# Substitutions in an antibody Fv against an MpsC domain protein

The target was a Na+-translocating membrane potential-generating system MpsC domain-containing protein from Bacillales, or possibly one domain of it.

Target sequence: MDQSFKKKLSILYNEINKEMFNVGVQSQKIYTIENQALIYAKINRLPVFNMLGEERKELLLSLESAVASSFKNLLKERIEATFNMPVTAVFKDYDPGTGYICTVISFDKTLTK

Starting Fv: VH: EVQLQQSGAELVKPGASVKLSCTASGFDFEDVSVHWVKQRPEKGLEWIGRILPYNGETKYDPKFQDKATITADTSSNTAYLQLSSLTSEDTAVYYCAGRLDVDTIYWGQGTTLTVSS VL: DIQMTQSPASLSASVGETVTITCRASGNIFMLLAWYQQKQGKSPQLLVYNAKSLTDGVPSRFSGSGSGTQYSLKINSLQPEDFGSYYCQHWGPRGNTFGGGTKLEIK

Predicted structure:
């Protein structure tokens, strides 16, 4: 039951990555604690973000913020459609030094069924 | 066996209100989303809205926001559709549907509502 | 709001033919699309979910395809029992909009 939830979430997280970035995640691991799911994944950053110069730094930050916001919205929509559970929050952060991304999804009820 | 049993046909006058019911059996009512769908032959299927019985959260198509009220009673495993200020445009078959998962949806048999002066 | 435009509205075909029904969404729906069959006097039945996945018990002559805003249902080797109406539906947390429907008549 817990494994079925994690498997479905893993698949849809990877599908969203493919849809937005044309590649899935390199690896991922999912943890559940009460009403939260944590996805720890290794991703490929789009090379174009590394090519912009210092004078375009603020544009790059705005673009990355918009992409992250779109990803979180799409993730929320897909999860709510798949699991019949409102998503109360999505947190996402990225460590550029390692290429790891952490996503935490809060629900309105406990996941331990 | 899984079943969604809808209330019987209704004949009502314009301007009145009506409350249709949909009673679930054979599955956990708190695990589904319950959807209401209107069907007129010339318009096809129209999604009205849905409720999550476990927390009472509803969502509606904007066209039905001021027409429809969806409720659920988890103690009786029953969802309701209330339609207000009825007109002839409300004459239709109304379905309830329970979605357990992306691949699993159960349909009621439909309730015919006729609005006639 | 996402609007679904389904075509054709009606279709006549012979047993054994291949037919295709299309749905266009007003914005990207990211494969959150279902196809239903409805026979006259009966409730709709789910054929395809997530745009491409067949519901258990649906014959393999049915297939769904598409991405983004464009989706299709294909019926290969049409059978007499395939007569009826077909609907696409976007399944999303912000809306659950149906297409206008396609009436399939077997001749």

Numbering runs sequentially along each chain, and residues not marked heavy or light belong to the target. All structures and outcomes here were computed with a structural model, so they are plausible predictions that remain unmeasured.

## The site

The starting light chain lay against a helical stretch of the target containing L74, E77, R78 and A81. The heavy chain met the end of that helix, the loop residues N84, P86, D108 and K109, and the lysines K8 and K113. This Fv served as the first lead, and each step was compared with the current lead.

## Step 1: heavy R99I

Heavy R99, in CDR-H3, hydrogen-bonded to the backbone of A81 and, through its own backbone, to N84. With isoleucine there, the design was predicted to bind far worse and was dropped. No reliable pose emerged, so the cause is uncertain, although an isoleucine side chain cannot donate the bond to A81.

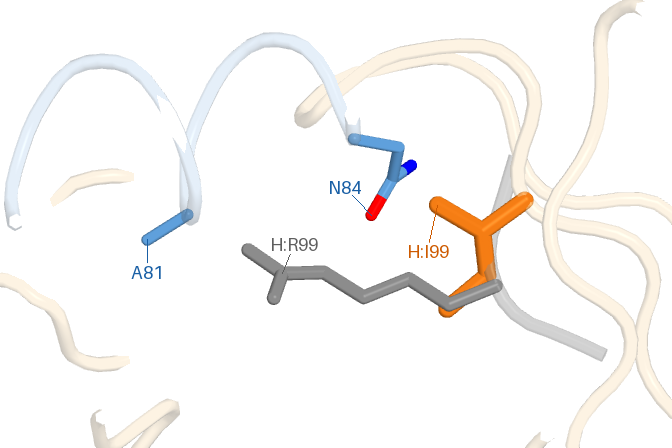
Heavy R99I near A81 and N84, with the old side chain gray, the new one orange and target residues blue. Throughout, dashed lines are the polar contacts of just the one model drawn; the discussion ignores those that don't recur across predictions.

## Step 2: heavy D101T

Heavy D101, also in CDR-H3, formed a salt bridge with K8. Threonine left predicted affinity about the same and was not adopted. It only grazed K8 and T82, while the backbone of heavy L100 gained a hydrogen bond to N84, which may have offset the lost bridge.

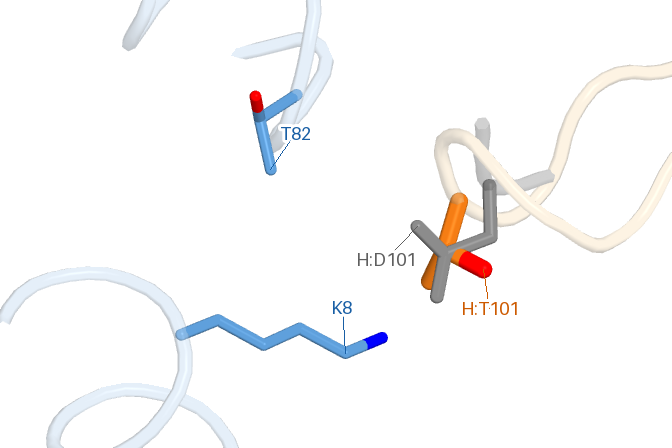
Heavy D101T beside K8 and T82.

## Step 3: light F30N, M31G, P93F and G95Y

In CDR-L1, light F30 rested on L74 and bonded to R78 through its backbone, while light M31 brushed E19. In CDR-L3, light P93 lay against E77, and light G95 had no stable contact. The predicted effect of the four substitutions was positive, and this design became the current lead.

Light N30 kept the old contacts and added a hydrogen bond to E77, while light F93 spread across E80, N84, M85 and P86. Light G31 grazed R78, light Y95 found no partner, and light L32 stopped packing against R78. A polar group facing the charged helix and a ring covering the adjoining loop could both have helped, but neither was tested alone.

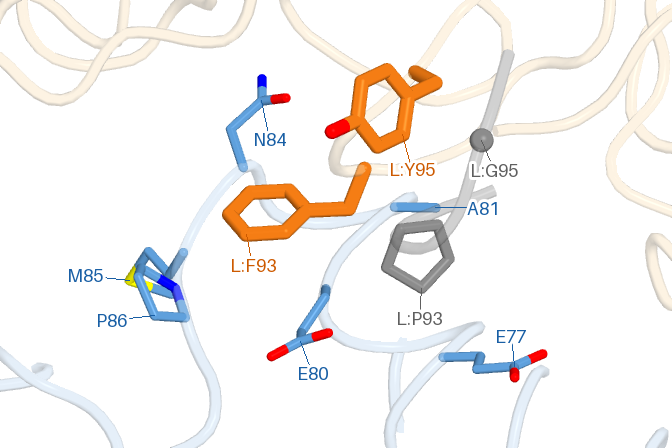
Light P93F and G95Y with E77, E80, A81, N84, M85 and P86.

## Step 4: heavy L52S and L100A

Both leucines made glancing contact with N84, and heavy L52, in CDR-H2, also skimmed P86. Shortening them gave much lower predicted affinity, so both stayed. The variant could not be placed confidently on the target. Perhaps one or both leucines supported the shape of the binding loops, since their faint contacts did not explain the loss.

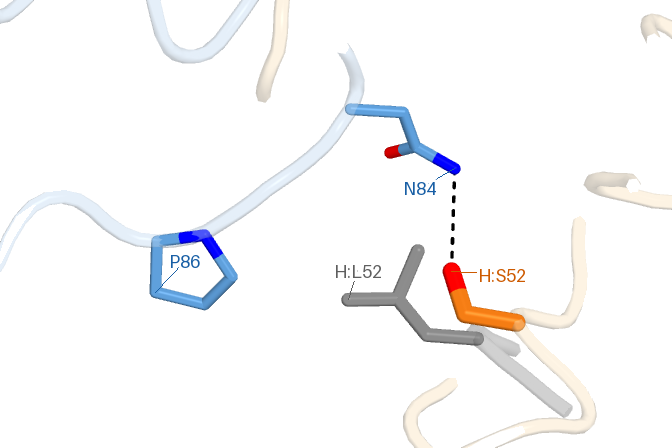
Heavy L52S near N84 and P86.

## Step 5: light W91A

Light W91, in CDR-L3, scarcely reached A81 despite its size. The alanine variant was predicted to bind better and became the current lead.

Alanine made no lasting contact itself, but heavy Y54 now packed against M85, heavy V102 met A81, and the backbone of heavy L100 bonded to N84. Removing the bulky ring may have let the heavy chain settle closer.

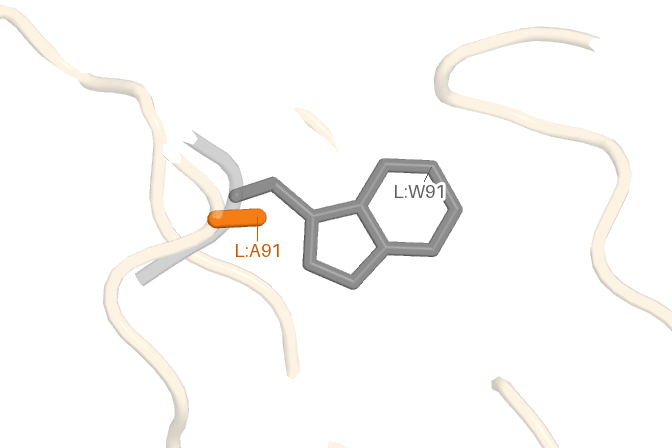
Light W91A, with no target residue near enough to draw.

## Step 6: heavy R99I and light F93L

Heavy R99 held N84 through its backbone, and light F93 covered E80, N84, M85 and P86. The paired substitutions had a negative predicted effect and were discarded.

Both new residues kept those contacts. Heavy D31 traded its backbone bond to N84 for a salt bridge with K109, and heavy Y54 left M85. The smaller side chains may have filled the interface less well, though the loss cannot be assigned to either.

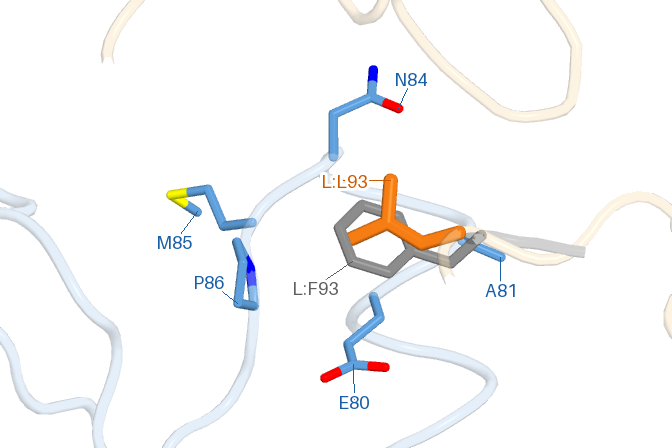
Light F93L against E80, A81, N84, M85 and P86.

## Step 7: light R94D

Light R94, in CDR-L3, made a salt bridge with E80. Reversing its charge had a roughly neutral predicted effect, and the current lead stood. Aspartate had no steady partner, which suggests that the bridge contributed little, as is common for ion pairs exposed to water.

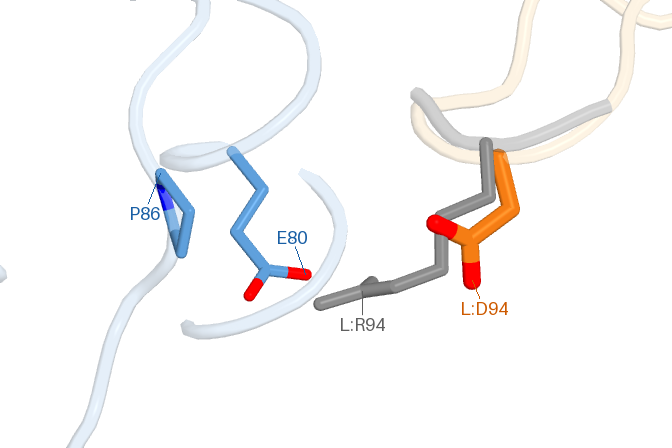
Light R94D near E80 and P86.

## Step 8: heavy S33Q

Heavy S33, in CDR-H1, hydrogen-bonded to N84. Predicted affinity was lower with glutamine, so serine remained.

Glutamine kept the bond and also packed against N84, and heavy D31 gained a bridge to K109. However, heavy Y54 lost M85 and heavy V102 lost A81, so the longer side chain may have disturbed neighboring loops.

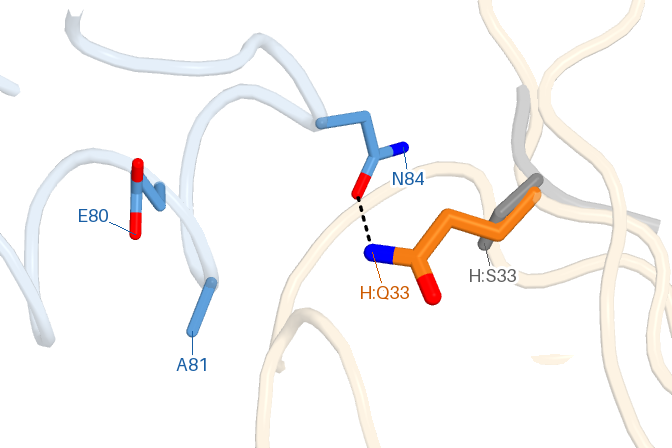
Heavy S33Q with E80, A81 and N84.

## Step 9: heavy S33H

The same serine, bonded to N84, was next replaced by histidine. This variant was predicted to bind worse and was set aside.

Histidine bonded to N84 and pressed against it, heavy V102 engaged T82, and heavy D103 paired with K8. Meanwhile heavy D31 lost its bond to N84, and heavy Y54 lost its packing against M85 and D108. Fitting the ring apparently cost more than the new contacts returned.

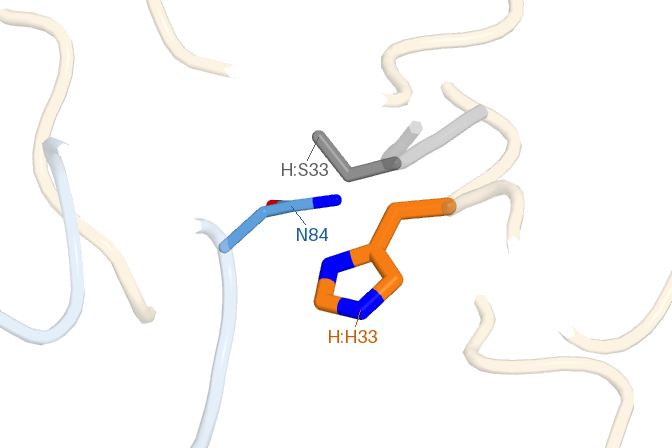
Heavy S33H beside N84.

## Step 10: heavy S33R, L52K, Y54S and L100Q

Heavy S33 and the backbone of heavy L100 bonded to N84. In CDR-H2, heavy L52 lay on P86, while heavy Y54 packed against M85, D108 and K109 and hydrogen-bonded to D108. Together the substitutions changed predicted affinity little, and none was kept.

The pose shifted. Heavy R33 bonded to both the side chain and backbone of N84, and heavy Q100 only brushed that residue. Heavy K52 and S54 lost touch with the target, while CDR-H3 gained contacts with T82 and K8. Gains and losses seem to have balanced.

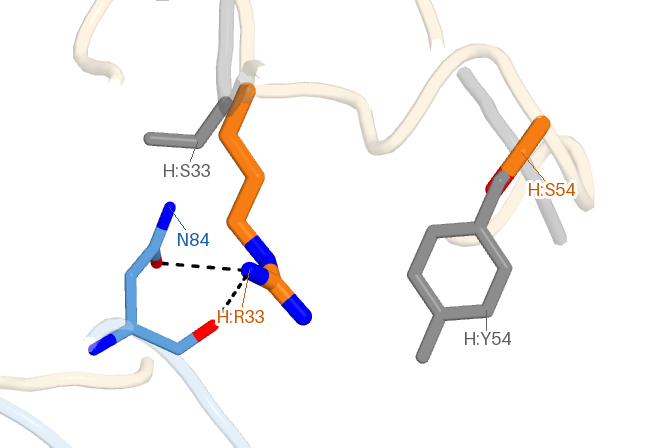
Heavy Y54S and S33R near N84, with the old binder superimposed on the new pose.

## Step 11: heavy P53V and Y54R

Heavy P53 had no regular target contact, and its neighbor heavy Y54 lay against M85, D108 and K109. Predicted affinity was higher with the two substitutions, making this the current lead.

Heavy R54 formed a salt bridge with D108 and packed against K109 despite their like charges, while heavy V53 stayed off the target. Heavy D31 paired with K109, heavy D101 met F83, and heavy V102 bonded backbone to backbone with T82. Some contacts with N84, D108 and A81 lapsed. Complementing both charges of the D108 and K109 loop is a plausible explanation, but removing proline may also have reshaped CDR-H2.

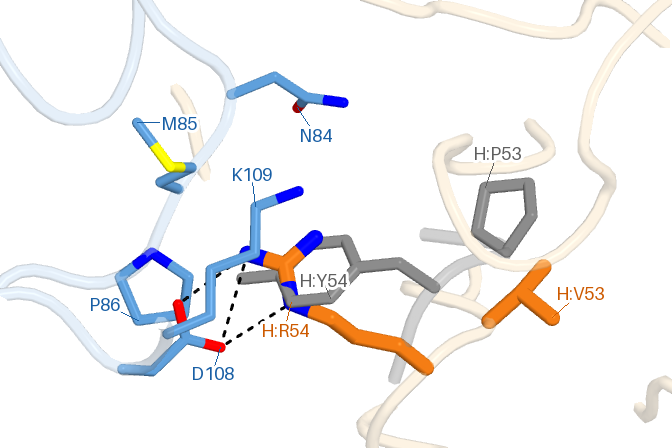
Heavy Y54R and P53V with N84, M85, P86, D108 and K109.

## Step 12: heavy V53P and light F93L

Heavy V53 had no target partner, whereas light F93 covered E80, A81, N84, M85 and P86. With proline restored and leucine replacing the ring, the predicted effect was negative, and the current lead was retained.

Leucine no longer reached A81, and proline made no stable contact. CDR-H3 lost contacts with T82 and F83, although other heavy residues gained hydrogen bonds to N84 and D108. Light F93L had now appeared in two weaker designs, hinting that the ring mattered, but it was never isolated.

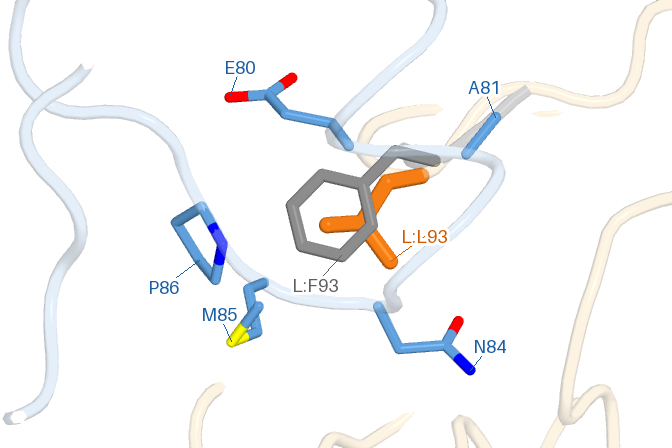
Light F93L among E80, A81, N84, M85 and P86.

## Step 13: heavy E30T

Heavy E30, in CDR-H1, made no persistent contact. The threonine variant was predicted to bind about as well and was not carried forward. Threonine found no partner either, so the position probably mattered little to the interface.

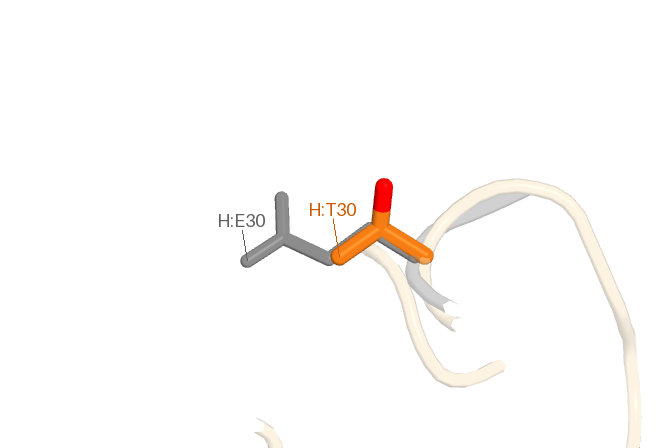
Heavy E30T, with no target residue within drawing range.

## Step 14: heavy S33E

In the current lead, heavy S33 touched N84 only lightly. Glutamate had a strongly negative predicted effect and was rejected. It packed against N84, and heavy D101 lost F83. These small changes hardly explain the size of the loss, but confining a negative charge without a positive partner could have been costly.

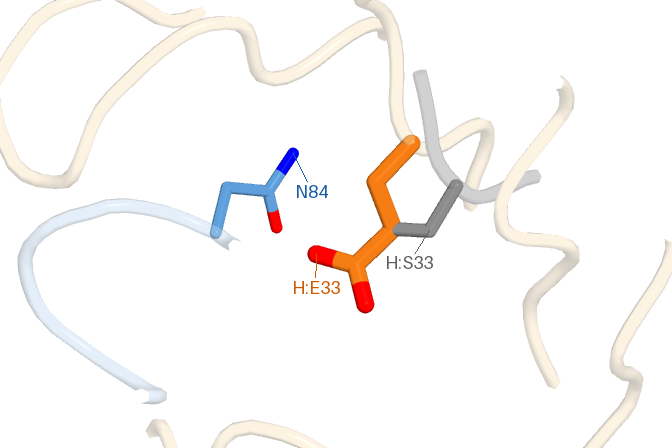
Heavy S33E next to N84.

## Step 15: heavy S33K, L52F, R99N and D101L

Heavy S33 grazed N84, heavy L52 rested on P86, and heavy R99 packed against N84 and bonded to it through its backbone. Heavy D101 bridged to K8 and touched F83. Predicted affinity was essentially unchanged by the substitutions, so the current lead stayed.

Heavy K33 packed against N84, heavy F52 and L101 kept P86 and F83 respectively, and heavy N99 preserved the backbone bond. The bridges from heavy D101 and D103 to K8 disappeared, while heavy D31 regained its bond to N84. Contacts around N84 may have compensated, and arginine at heavy 99 appeared dispensable in this combination.

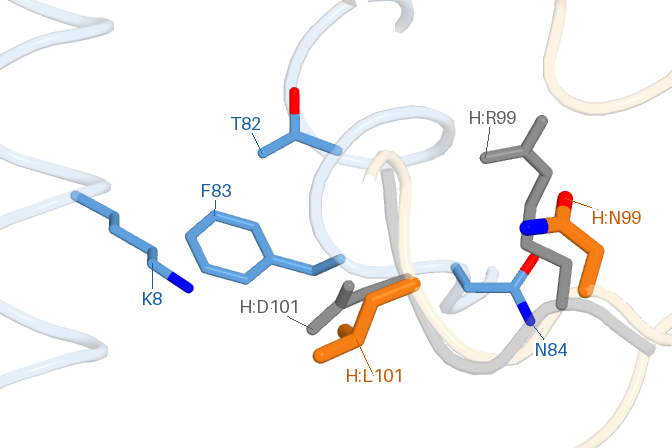
Heavy D101L and R99N with K8, T82, F83 and N84.

## Step 16: heavy V32H and light A91I

Heavy V32, in CDR-H1, had marginal contact with N84, as light A91 did with A81. The design with both enlarged was predicted to bind much worse and was dropped.

Histidine had no steady contact, and isoleucine still only skimmed A81. Light N30 lost its hydrogen bonds to E77 and the L74 backbone, and light L32 left E77. Bulk at light 91 may have loosened CDR-L1 from the helix, consistent with step 5, though the histidine could also be responsible.

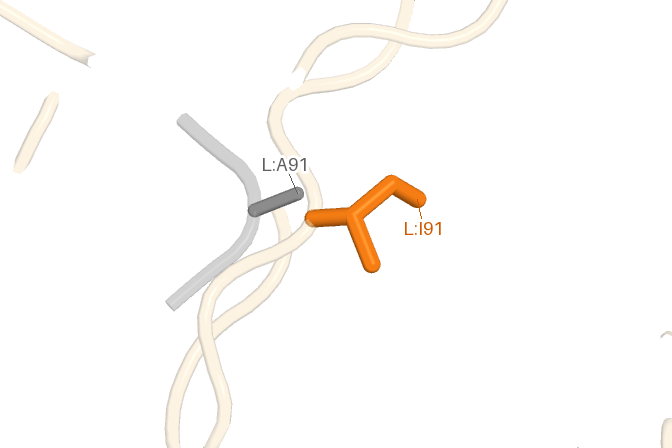
Light A91I, with no target residue close enough to show.

## Step 17: light S53H

Light S53, in CDR-L2, had no stable contact with the target. Histidine gave higher predicted affinity and was kept. It hydrogen-bonded to E15, and neighboring light K52 now packed against the same glutamate. The longer side chain probably extended the interface along the target's N-terminal helix.

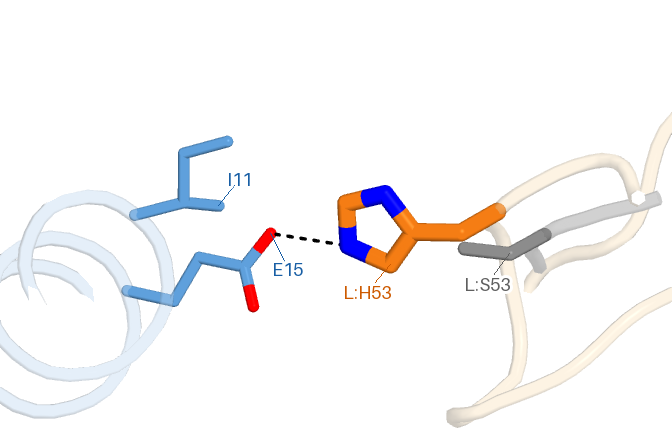
Light S53H near I11 and E15.

## The final design

The design from step 17 was the best overall. It had a confidently modelled interface and was predicted to bind far better than the start. It carried heavy P53V and Y54R, and light F30N, M31G, S53H, W91A, P93F and G95Y.

Final Fv: VH: EVQLQQSGAELVKPGASVKLSCTASGFDFEDVSVHWVKQRPEKGLEWIGRILVRNGETKYDPKFQDKATITADTSSNTAYLQLSSLTSEDTAVYYCAGRLDVDTIYWGQGTTLTVSS VL: DIQMTQSPASLSASVGETVTITCRASGNINGLLAWYQQKQGKSPQLLVYNAKHLTDGVPSRFSGSGSGTQYSLKINSLQPEDFGSYYCQHAGFRYNTFGGGTKLEIK

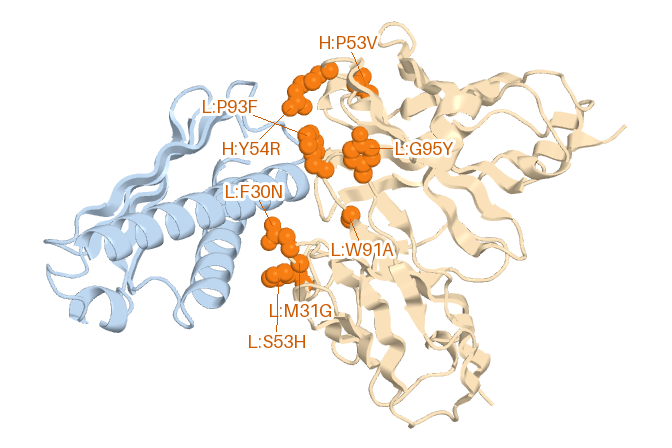
The final complex, with the target pale blue, the binder pale orange and side chains that differ from the start as orange spheres.

## What this target wants from a binder

The predictions favored an interface centered on N84 and the helix end before it. A small serine at heavy 33 and the backbone of heavy 99 bonded to N84, heavy V102 held T82, and heavy L52 met P86. An aromatic ring at light 93 spanned the patch from E80 to P86.

Around this center they favored polar complements: asparagine at light 30 for E77 and R78, arginine at heavy 54 for D108, aspartate at heavy 31 for K109, and histidine at light 53 for E15. Of the retained substitutions, only that histidine and the small alanine at light 91 were supported by single changes. The salt bridges to K8 and E80 appeared expendable.

The predictions argued against bulk at light 91, isoleucine at heavy 99, and shortening heavy L52 and L100 together. At heavy 33 they disfavored glutamine, histidine and especially glutamate, although arginine and lysine were tolerated alongside other substitutions.